# Substitutions in a nanobody modelled against ACP_2305

The target is the UPF0235 protein ACP_2305 from Acidobacterium capsulatum.

Target sequence: MIPAGLVRETPTGAVLAVRVTPRASRSSFQGVLEKEGQTMLRVALHAPPIDGRANEELLDFLARQLDLPGSSLEIIRGLQSREKLVRMTGMSVKELESLLLPLLRRFLTAQA

Starting nanobody, numbered sequentially along the chain: QVQLQESGGGLVQPGGSLRLSCAASGRTLSDYAASWFRQAPGKEREFVAVATAGTGRAFYADSVQGRFTVSRDDAKNTVYLQMNSLKPEDTAVYYCAIHYRDAIEAEDFYWGQGTQVTVSS

All structures and binding effects here are predictions from modelled interfaces, not measurements.

## Leucine in place of Arg101, tyrosine in place of Phe109

In the nanobody's CDR3 loop, Arg101 forms a salt bridge with target Glu74 and rests on Ile76, while Phe109 lies against target Pro11 and Thr12. Which way does predicted binding move with leucine and tyrosine here?

It hardly moves, so the starting sequence remains the working design. Leu101 contacts Glu74 and Ile76, and Tyr109 adds a hydrogen bond to Thr12, perhaps offsetting the lost salt bridge.

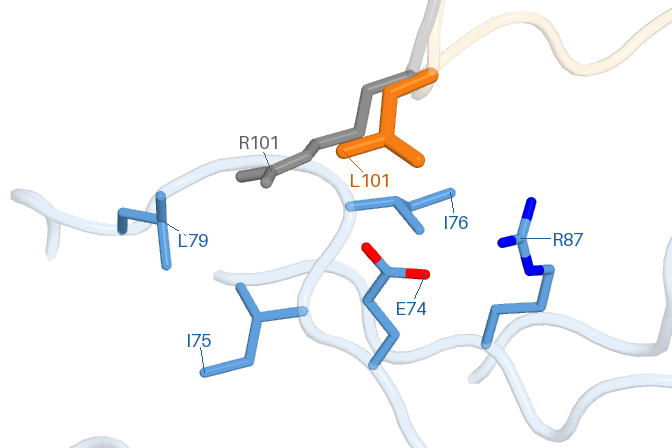
Leucine in place of Arg101 near target Glu74 and Ile76, with the old side chain gray, the new one orange and target residues blue. These views use one predicted model apiece and draw its polar contacts as dashes; the description keeps to bonds found in a majority of the models.

## Leucine in place of Arg101

How does the mutant rank when leucine alone replaces the arginine paired with target Glu74?

It is predicted to fall below the working design, with no reliable binding position. Only Tyr109 distinguishes the previous mutant, suggesting that tyrosine compensated there.

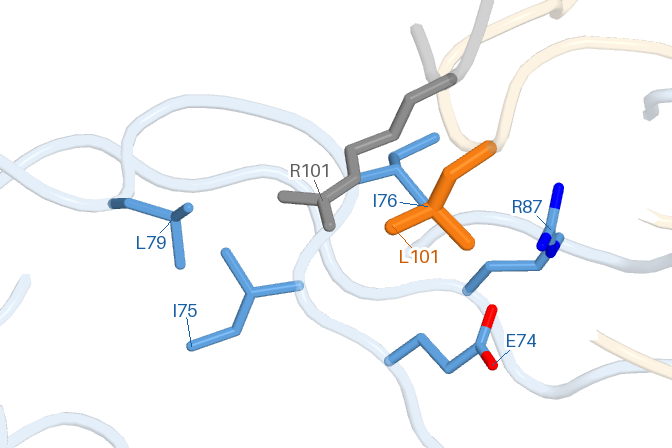
Leucine in place of Arg101, beside target Glu74, Ile75 and Ile76.

## Glutamate in place of Arg57, glycine in place of Arg101

Arg57, in CDR2, only grazes target Leu73, whereas Arg101 engages Glu74 and Ile76. Does replacing both cost any binding?

Yes, a loss is predicted, and the docking becomes uncertain. Glycine offers neither charge nor side-chain packing, though the glutamate may share responsibility.

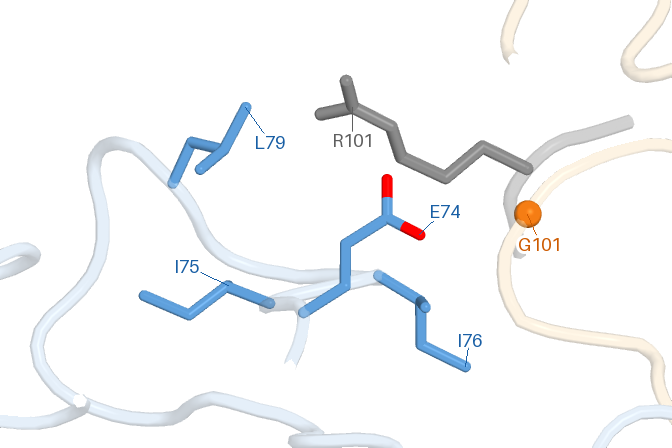
Glycine in place of Arg101, overlaid on the working design's pose near target Glu74 and Ile76.

## Tyrosine in place of Glu105, aspartate in place of Phe109

In CDR3, Glu105 brushes target Pro11, and Phe109 covers Pro11 and Thr12. Does binding rise or fall?

Predicted binding falls, and no dependable complex emerges. A small, charged aspartate probably covers proline poorly, but its effect is not separated from the tyrosine's.

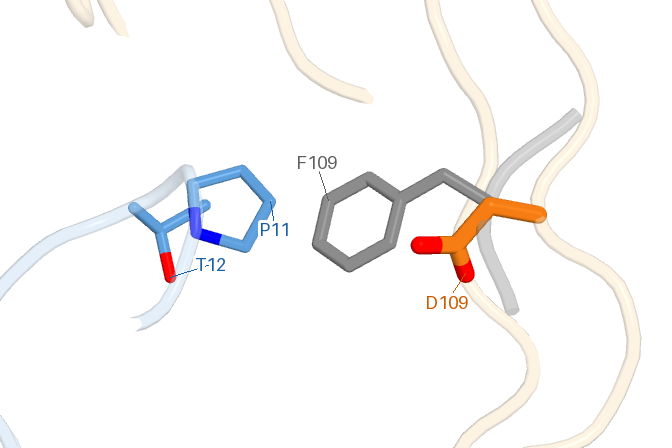
Aspartate in place of Phe109, overlaid on the working design's pose at target Pro11 and Thr12.

## Phenylalanine in place of Ala103, valine in place of Phe109

CDR3's Ala103 has no lasting target contact, unlike Phe109 on Pro11 and Thr12. Where does this mutant rank?

The prediction puts it below the working design, its placement unresolved. Valine may be too short, or the new ring may disturb the loop.

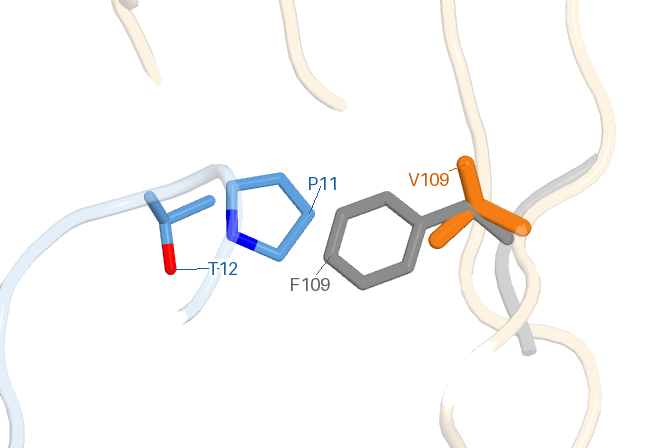
Valine in place of Phe109, overlaid on the working design's pose at target Pro11 and Thr12.

## Tyrosine in place of Arg101, isoleucine in place of Phe109

These substitutions alter the contacts with target Glu74 and Ile76, and with Pro11 and Thr12, respectively. Is there a price?

Yes, modelled binding weakens and the orientation is unclear. Losing the salt bridge and the flat ring at 109 together may leave CDR3 poorly anchored.

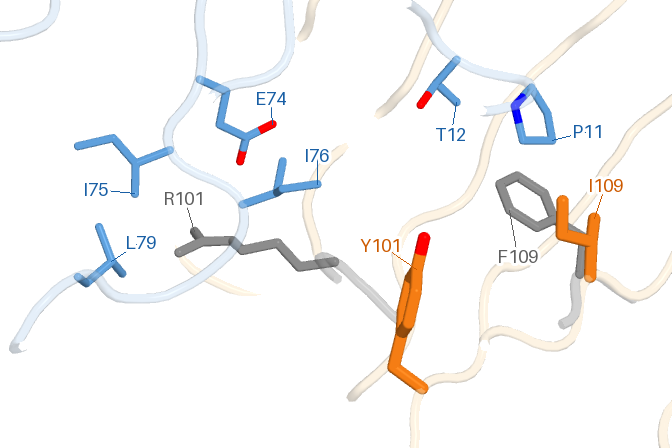
Tyrosine in place of Arg101 and isoleucine in place of Phe109, overlaid on the working design's pose near target Glu74, Ile76, Pro11 and Thr12.

## Valine in place of Ala58, leucine in place of Glu105

CDR2's Ala58 makes no consistent target contact, and Glu105 only skims Pro11. In which direction does binding shift?

No clear shift is predicted, and the working design stays. Val58 still lacks steady contact and Leu105 only brushes Pro11, so the added hydrophobic surface apparently goes unused.

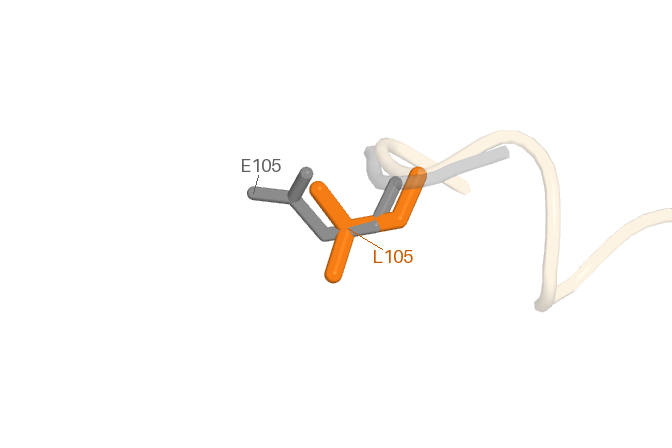
Leucine in place of Glu105, with no target residue close enough to draw.

## Asparagine in place of Ser35, valine in place of Arg101

Ser35, in CDR1, lightly touches target Thr12, while Arg101 pairs with Glu74. How does this mutant compare?

It ranks lower in predicted binding, without a settled arrangement. Valine cannot form the salt bridge, a plausible cause, though asparagine may contribute.

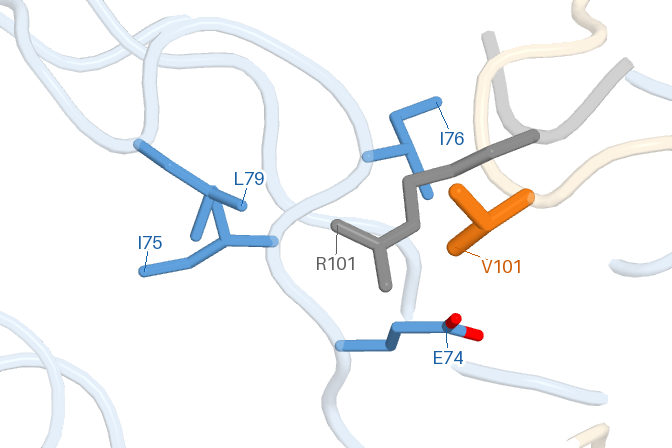
Valine in place of Arg101, near target Glu74 and Ile76.

## Proline in place of Arg101, tyrosine in place of Phe109

The outgoing arginine meets target Glu74 and Ile76, and the phenylalanine meets Pro11 and Thr12. Is any binding sacrificed?

Yes, according to the model, which cannot place the nanobody reliably. Leucine with the same tyrosine held level, so proline seems less suitable in this background, perhaps through its shorter reach.

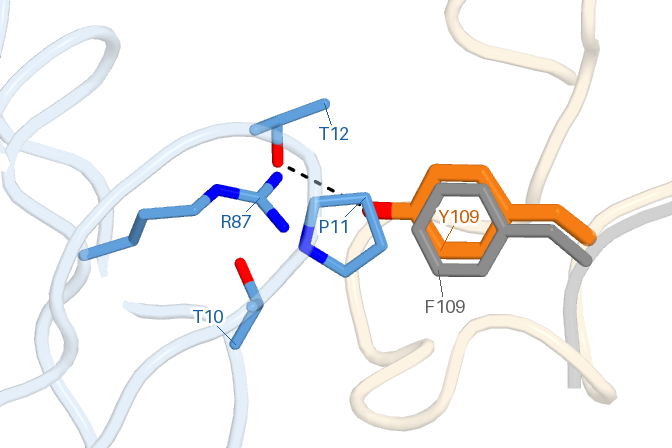
Tyrosine in place of Phe109, beside target Pro11 and Thr12.

## Arginine in place of His99, serine in place of Asp102

In CDR3, His99 grazes target Thr12, and Asp102 grazes Ile76 and Arg77. Which way does binding go?

The prediction is downward, with no trustworthy docking. Such faint contacts explain little, although added positive charge may be unwelcome near the target's arginines.

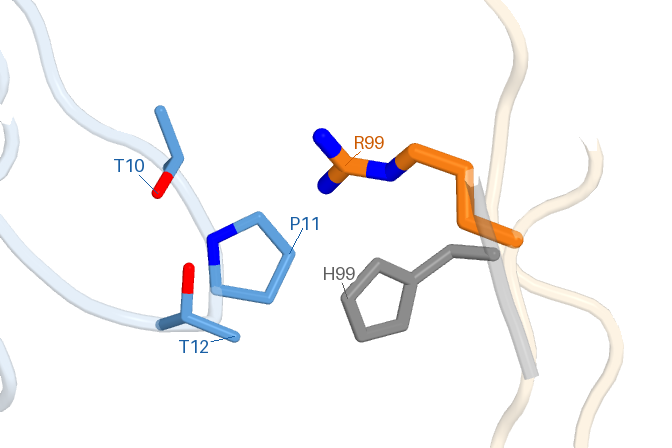
Arginine in place of His99, overlaid on the working design's pose near target Thr10, Pro11 and Thr12.

## Leucine in place of Ile104, tyrosine in place of Phe109

CDR3's Ile104 rests against target Arg8 and Thr10, and Phe109 against Pro11 and Thr12. Where does this pair rank?

It ranks higher in predicted binding and becomes the working design. Leu104 keeps the old contacts and also reaches Arg77 and Leu85, while Tyr109 hydrogen-bonds to Thr12. Leucine branches farther from the backbone, which may fit this patch better, but either substitution could drive the gain.

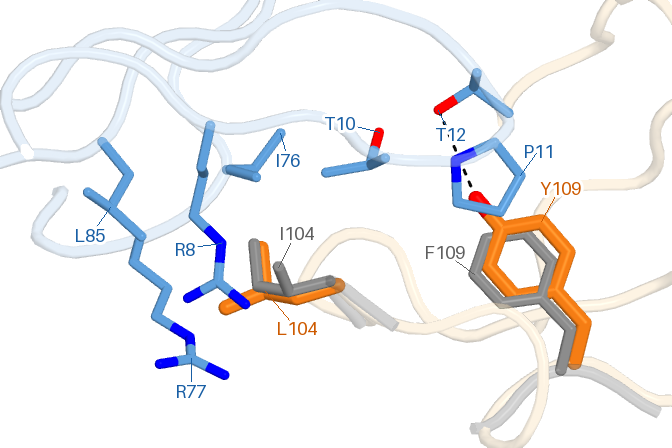
Leucine in place of Ile104 and tyrosine in place of Phe109, among target Arg8, Thr10, Pro11, Thr12, Arg77 and Leu85.

## Phenylalanine in place of Arg101, leucine in place of Glu105

Arg101 now lies against target Glu74 and Ile76, and Glu105 forms a salt bridge with target Arg8. Does replacing them cost anything?

Yes, the predicted loss is large, and the binding position becomes doubtful. A rigid ring may fit poorly at 101, and the Arg8 pairing cannot survive, but their shares are unknown.

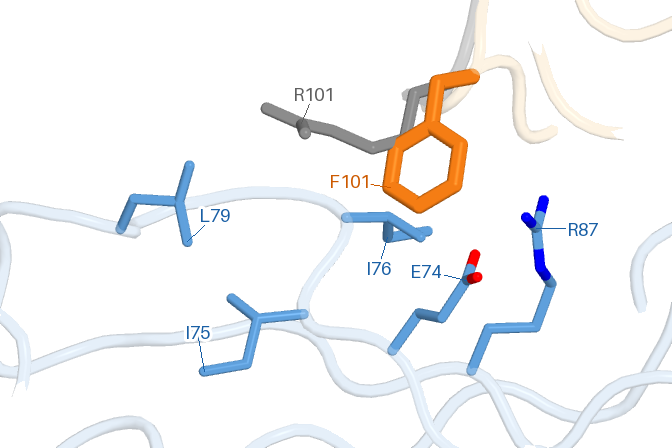
Phenylalanine in place of Arg101, near target Glu74 and Ile76.

## Serine in place of Thr52, arginine in place of Glu105

CDR2's Thr52 has no persistent target contact, while Glu105 pairs with Arg8. What happens to binding?

It is predicted to improve, and both substitutions enter the working design. Ser52 hydrogen-bonds to target Glu74, which the nanobody's Phe59 now also contacts. Arg105 merely brushes Pro11, Leu104 leaves Arg77, and Tyr109 loses its hydrogen bond to Thr12. The gains around Glu74 may outweigh these losses and the broken salt bridge, though neither substitution is isolated.

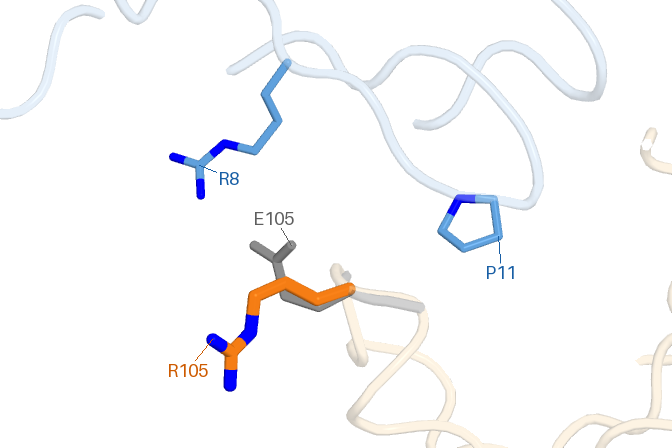
Arginine in place of Glu105, near target Arg8 and Pro11.

## Proline in place of Arg101, isoleucine in place of Leu104

Arg101 now bridges to target Glu74, hydrogen-bonds to Ile75's backbone and lies on Ile76. Leu104 contacts target Arg8, Thr10 and Leu85. How does the mutant rank?

It is predicted to be about level, and is not kept. Pro101 only grazes Ile76, Ile104 retains just Thr10, and the nanobody's Asp102 loses a backbone hydrogen bond to Arg77. These thinner contacts do not explain the tie.

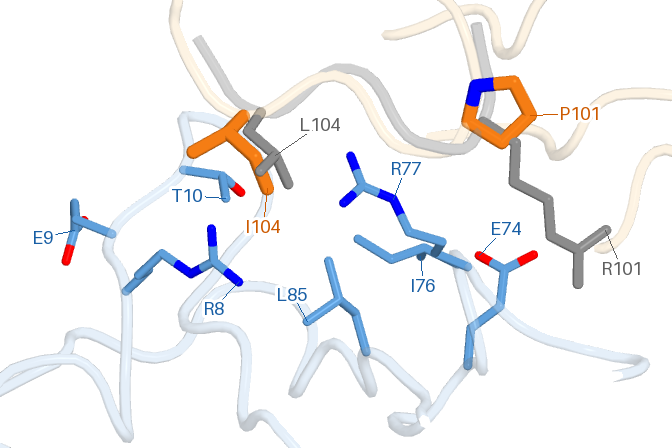
Proline in place of Arg101 and isoleucine in place of Leu104, near target Thr10, Glu74, Ile76 and Arg77.

## Aspartate in place of Phe59, tryptophan in place of Leu104

CDR2's Phe59 spans target Ser71, Ser72, Glu74 and Thr89, while Leu104 fits against Arg8, Thr10 and Leu85. Is binding lost?

Yes, heavily in the prediction, and no convincing complex forms. Aspartate may repel Glu74 while giving up the ring's coverage, and tryptophan may overfill leucine's space.

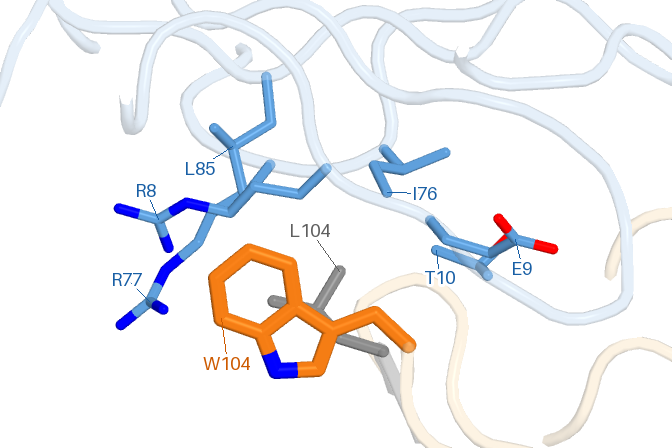
Tryptophan in place of Leu104, near target Arg8, Thr10 and Leu85.

## Leucine in place of Arg101, in the Ser52 background

Arg101 engages target Glu74, Ile75 and Ile76. Which way does leucine move binding this time?

Predicted binding rises, and this becomes the working design. Leu101 nestles against Glu74 and Ile76. With Ser52 giving Glu74 a polar partner, hydrophobic packing may now be worth more than arginine's charge, although the other retained substitutions could also explain the reversal.

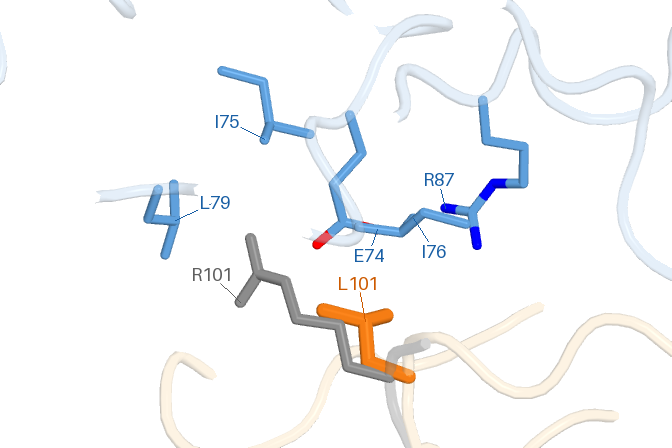
Leucine in place of Arg101, against target Glu74 and Ile76.

## Serine in place of Arg57, methionine in place of Asp102

Arg57 skims target Leu73. Asp102 now holds target Arg77 through packing, a salt bridge and a backbone hydrogen bond. Where does this mutant stand?

It is predicted to rank far below the working design, with uncertain placement. Methionine's inability to pair with Arg77's charge is the likelier cause, though serine may matter too.

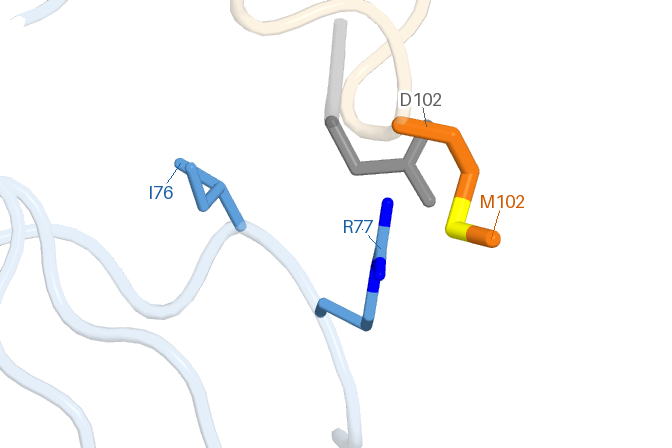
Methionine in place of Asp102, beside target Ile76 and Arg77.

## Glutamine in place of Ser52, tyrosine in place of Phe59

Ser52 hydrogen-bonds to target Glu74, and Phe59 covers Ser71, Ser72, Glu74 and Thr89. Do these substitutions carry a cost?

Yes, a large one is predicted. Gln52 keeps the hydrogen bond, but Tyr59 loses Glu74. The nanobody's Arg57 gains contact with Ser71, and Tyr109 bonds to Thr12 again. Larger side chains may crowd Glu74, but the contacts alone do not explain so steep a drop.

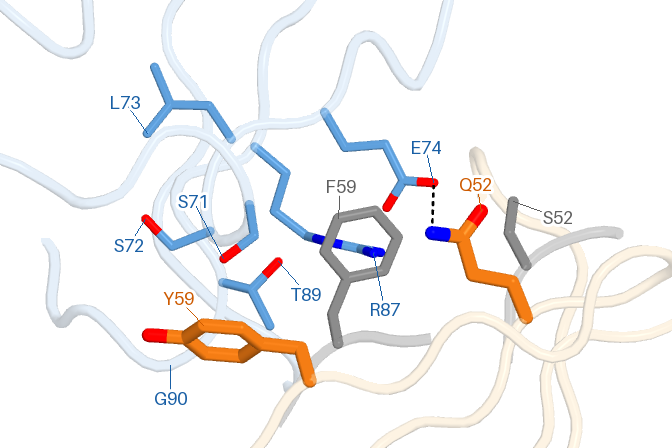
Glutamine in place of Ser52 and tyrosine in place of Phe59, near target Ser71, Ser72, Glu74 and Thr89.

## Proline in place of Leu104, isoleucine in place of Arg105

Leu104 sits against target Arg8, Thr10 and Leu85, while Arg105 grazes Pro11. How does binding respond?

It drops sharply in the prediction. Pro104 only brushes Glu9, Thr10 and Pro11, and Ile105 remains marginal. Asp102 gains Ile76 but loses its backbone hydrogen bond to Arg77, suggesting that proline both removes packing and reshapes the loop.

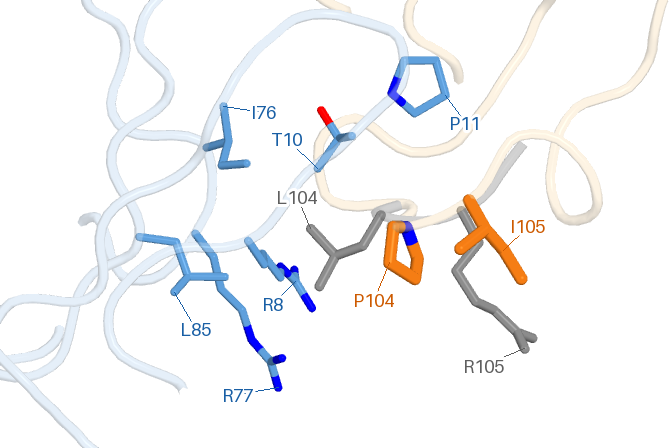
Proline in place of Leu104 and isoleucine in place of Arg105, near target Arg8, Thr10, Pro11 and Arg77.

## What the predictions favor

The best design carries Ser52, Leu101, Leu104, Arg105 and Tyr109. It is predicted to bind far better than the start, with a confidently modelled interface.

Final sequence: QVQLQESGGGLVQPGGSLRLSCAASGRTLSDYAASWFRQAPGKEREFVAVASAGTGRAFYADSVQGRFTVSRDDAKNTVYLQMNSLKPEDTAVYYCAIHYLDALRAEDYYWGQGTQVTVSS

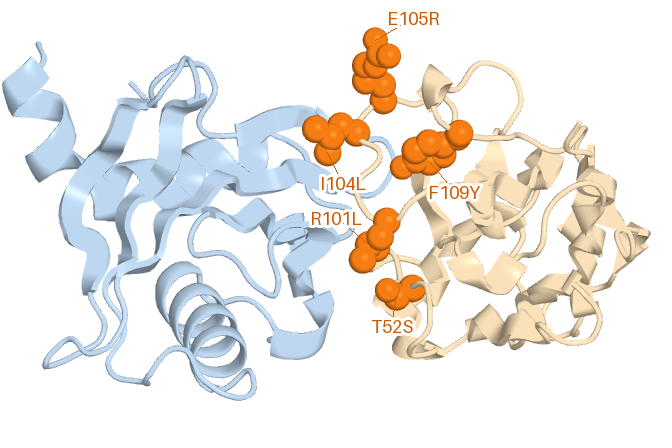
The final complex, with the target pale blue, the nanobody pale orange and side chains that differ from the start as orange spheres.

The predictions favor aromatic cover over the target's loops. Tyr109 and framework Phe37 meet Pro11, while framework Phe47 meets Thr12, Thr89 and Gly90, although neither framework residue was varied. In CDR2, they favor phenylalanine at 59 across target Ser71, Ser72, Glu74 and Thr89, with a small hydrogen-bond donor at 52 for Glu74.

In CDR3, they favor leucine at 104 against target Arg8, Thr10 and Leu85, and aspartate at 102 opposite Arg77. Leucine at 101 suits target Glu74 and Ile76, but helps only with the other retained substitutions present. Position 105 contributes little direct contact in the final design.

Judging from paired substitutions, the choices to avoid are nonaromatic residues at 109, aromatic ones at 101, tryptophan or proline at 104, loss of the acid at 102, aspartate at 59, and enlarging 52 and 59 together.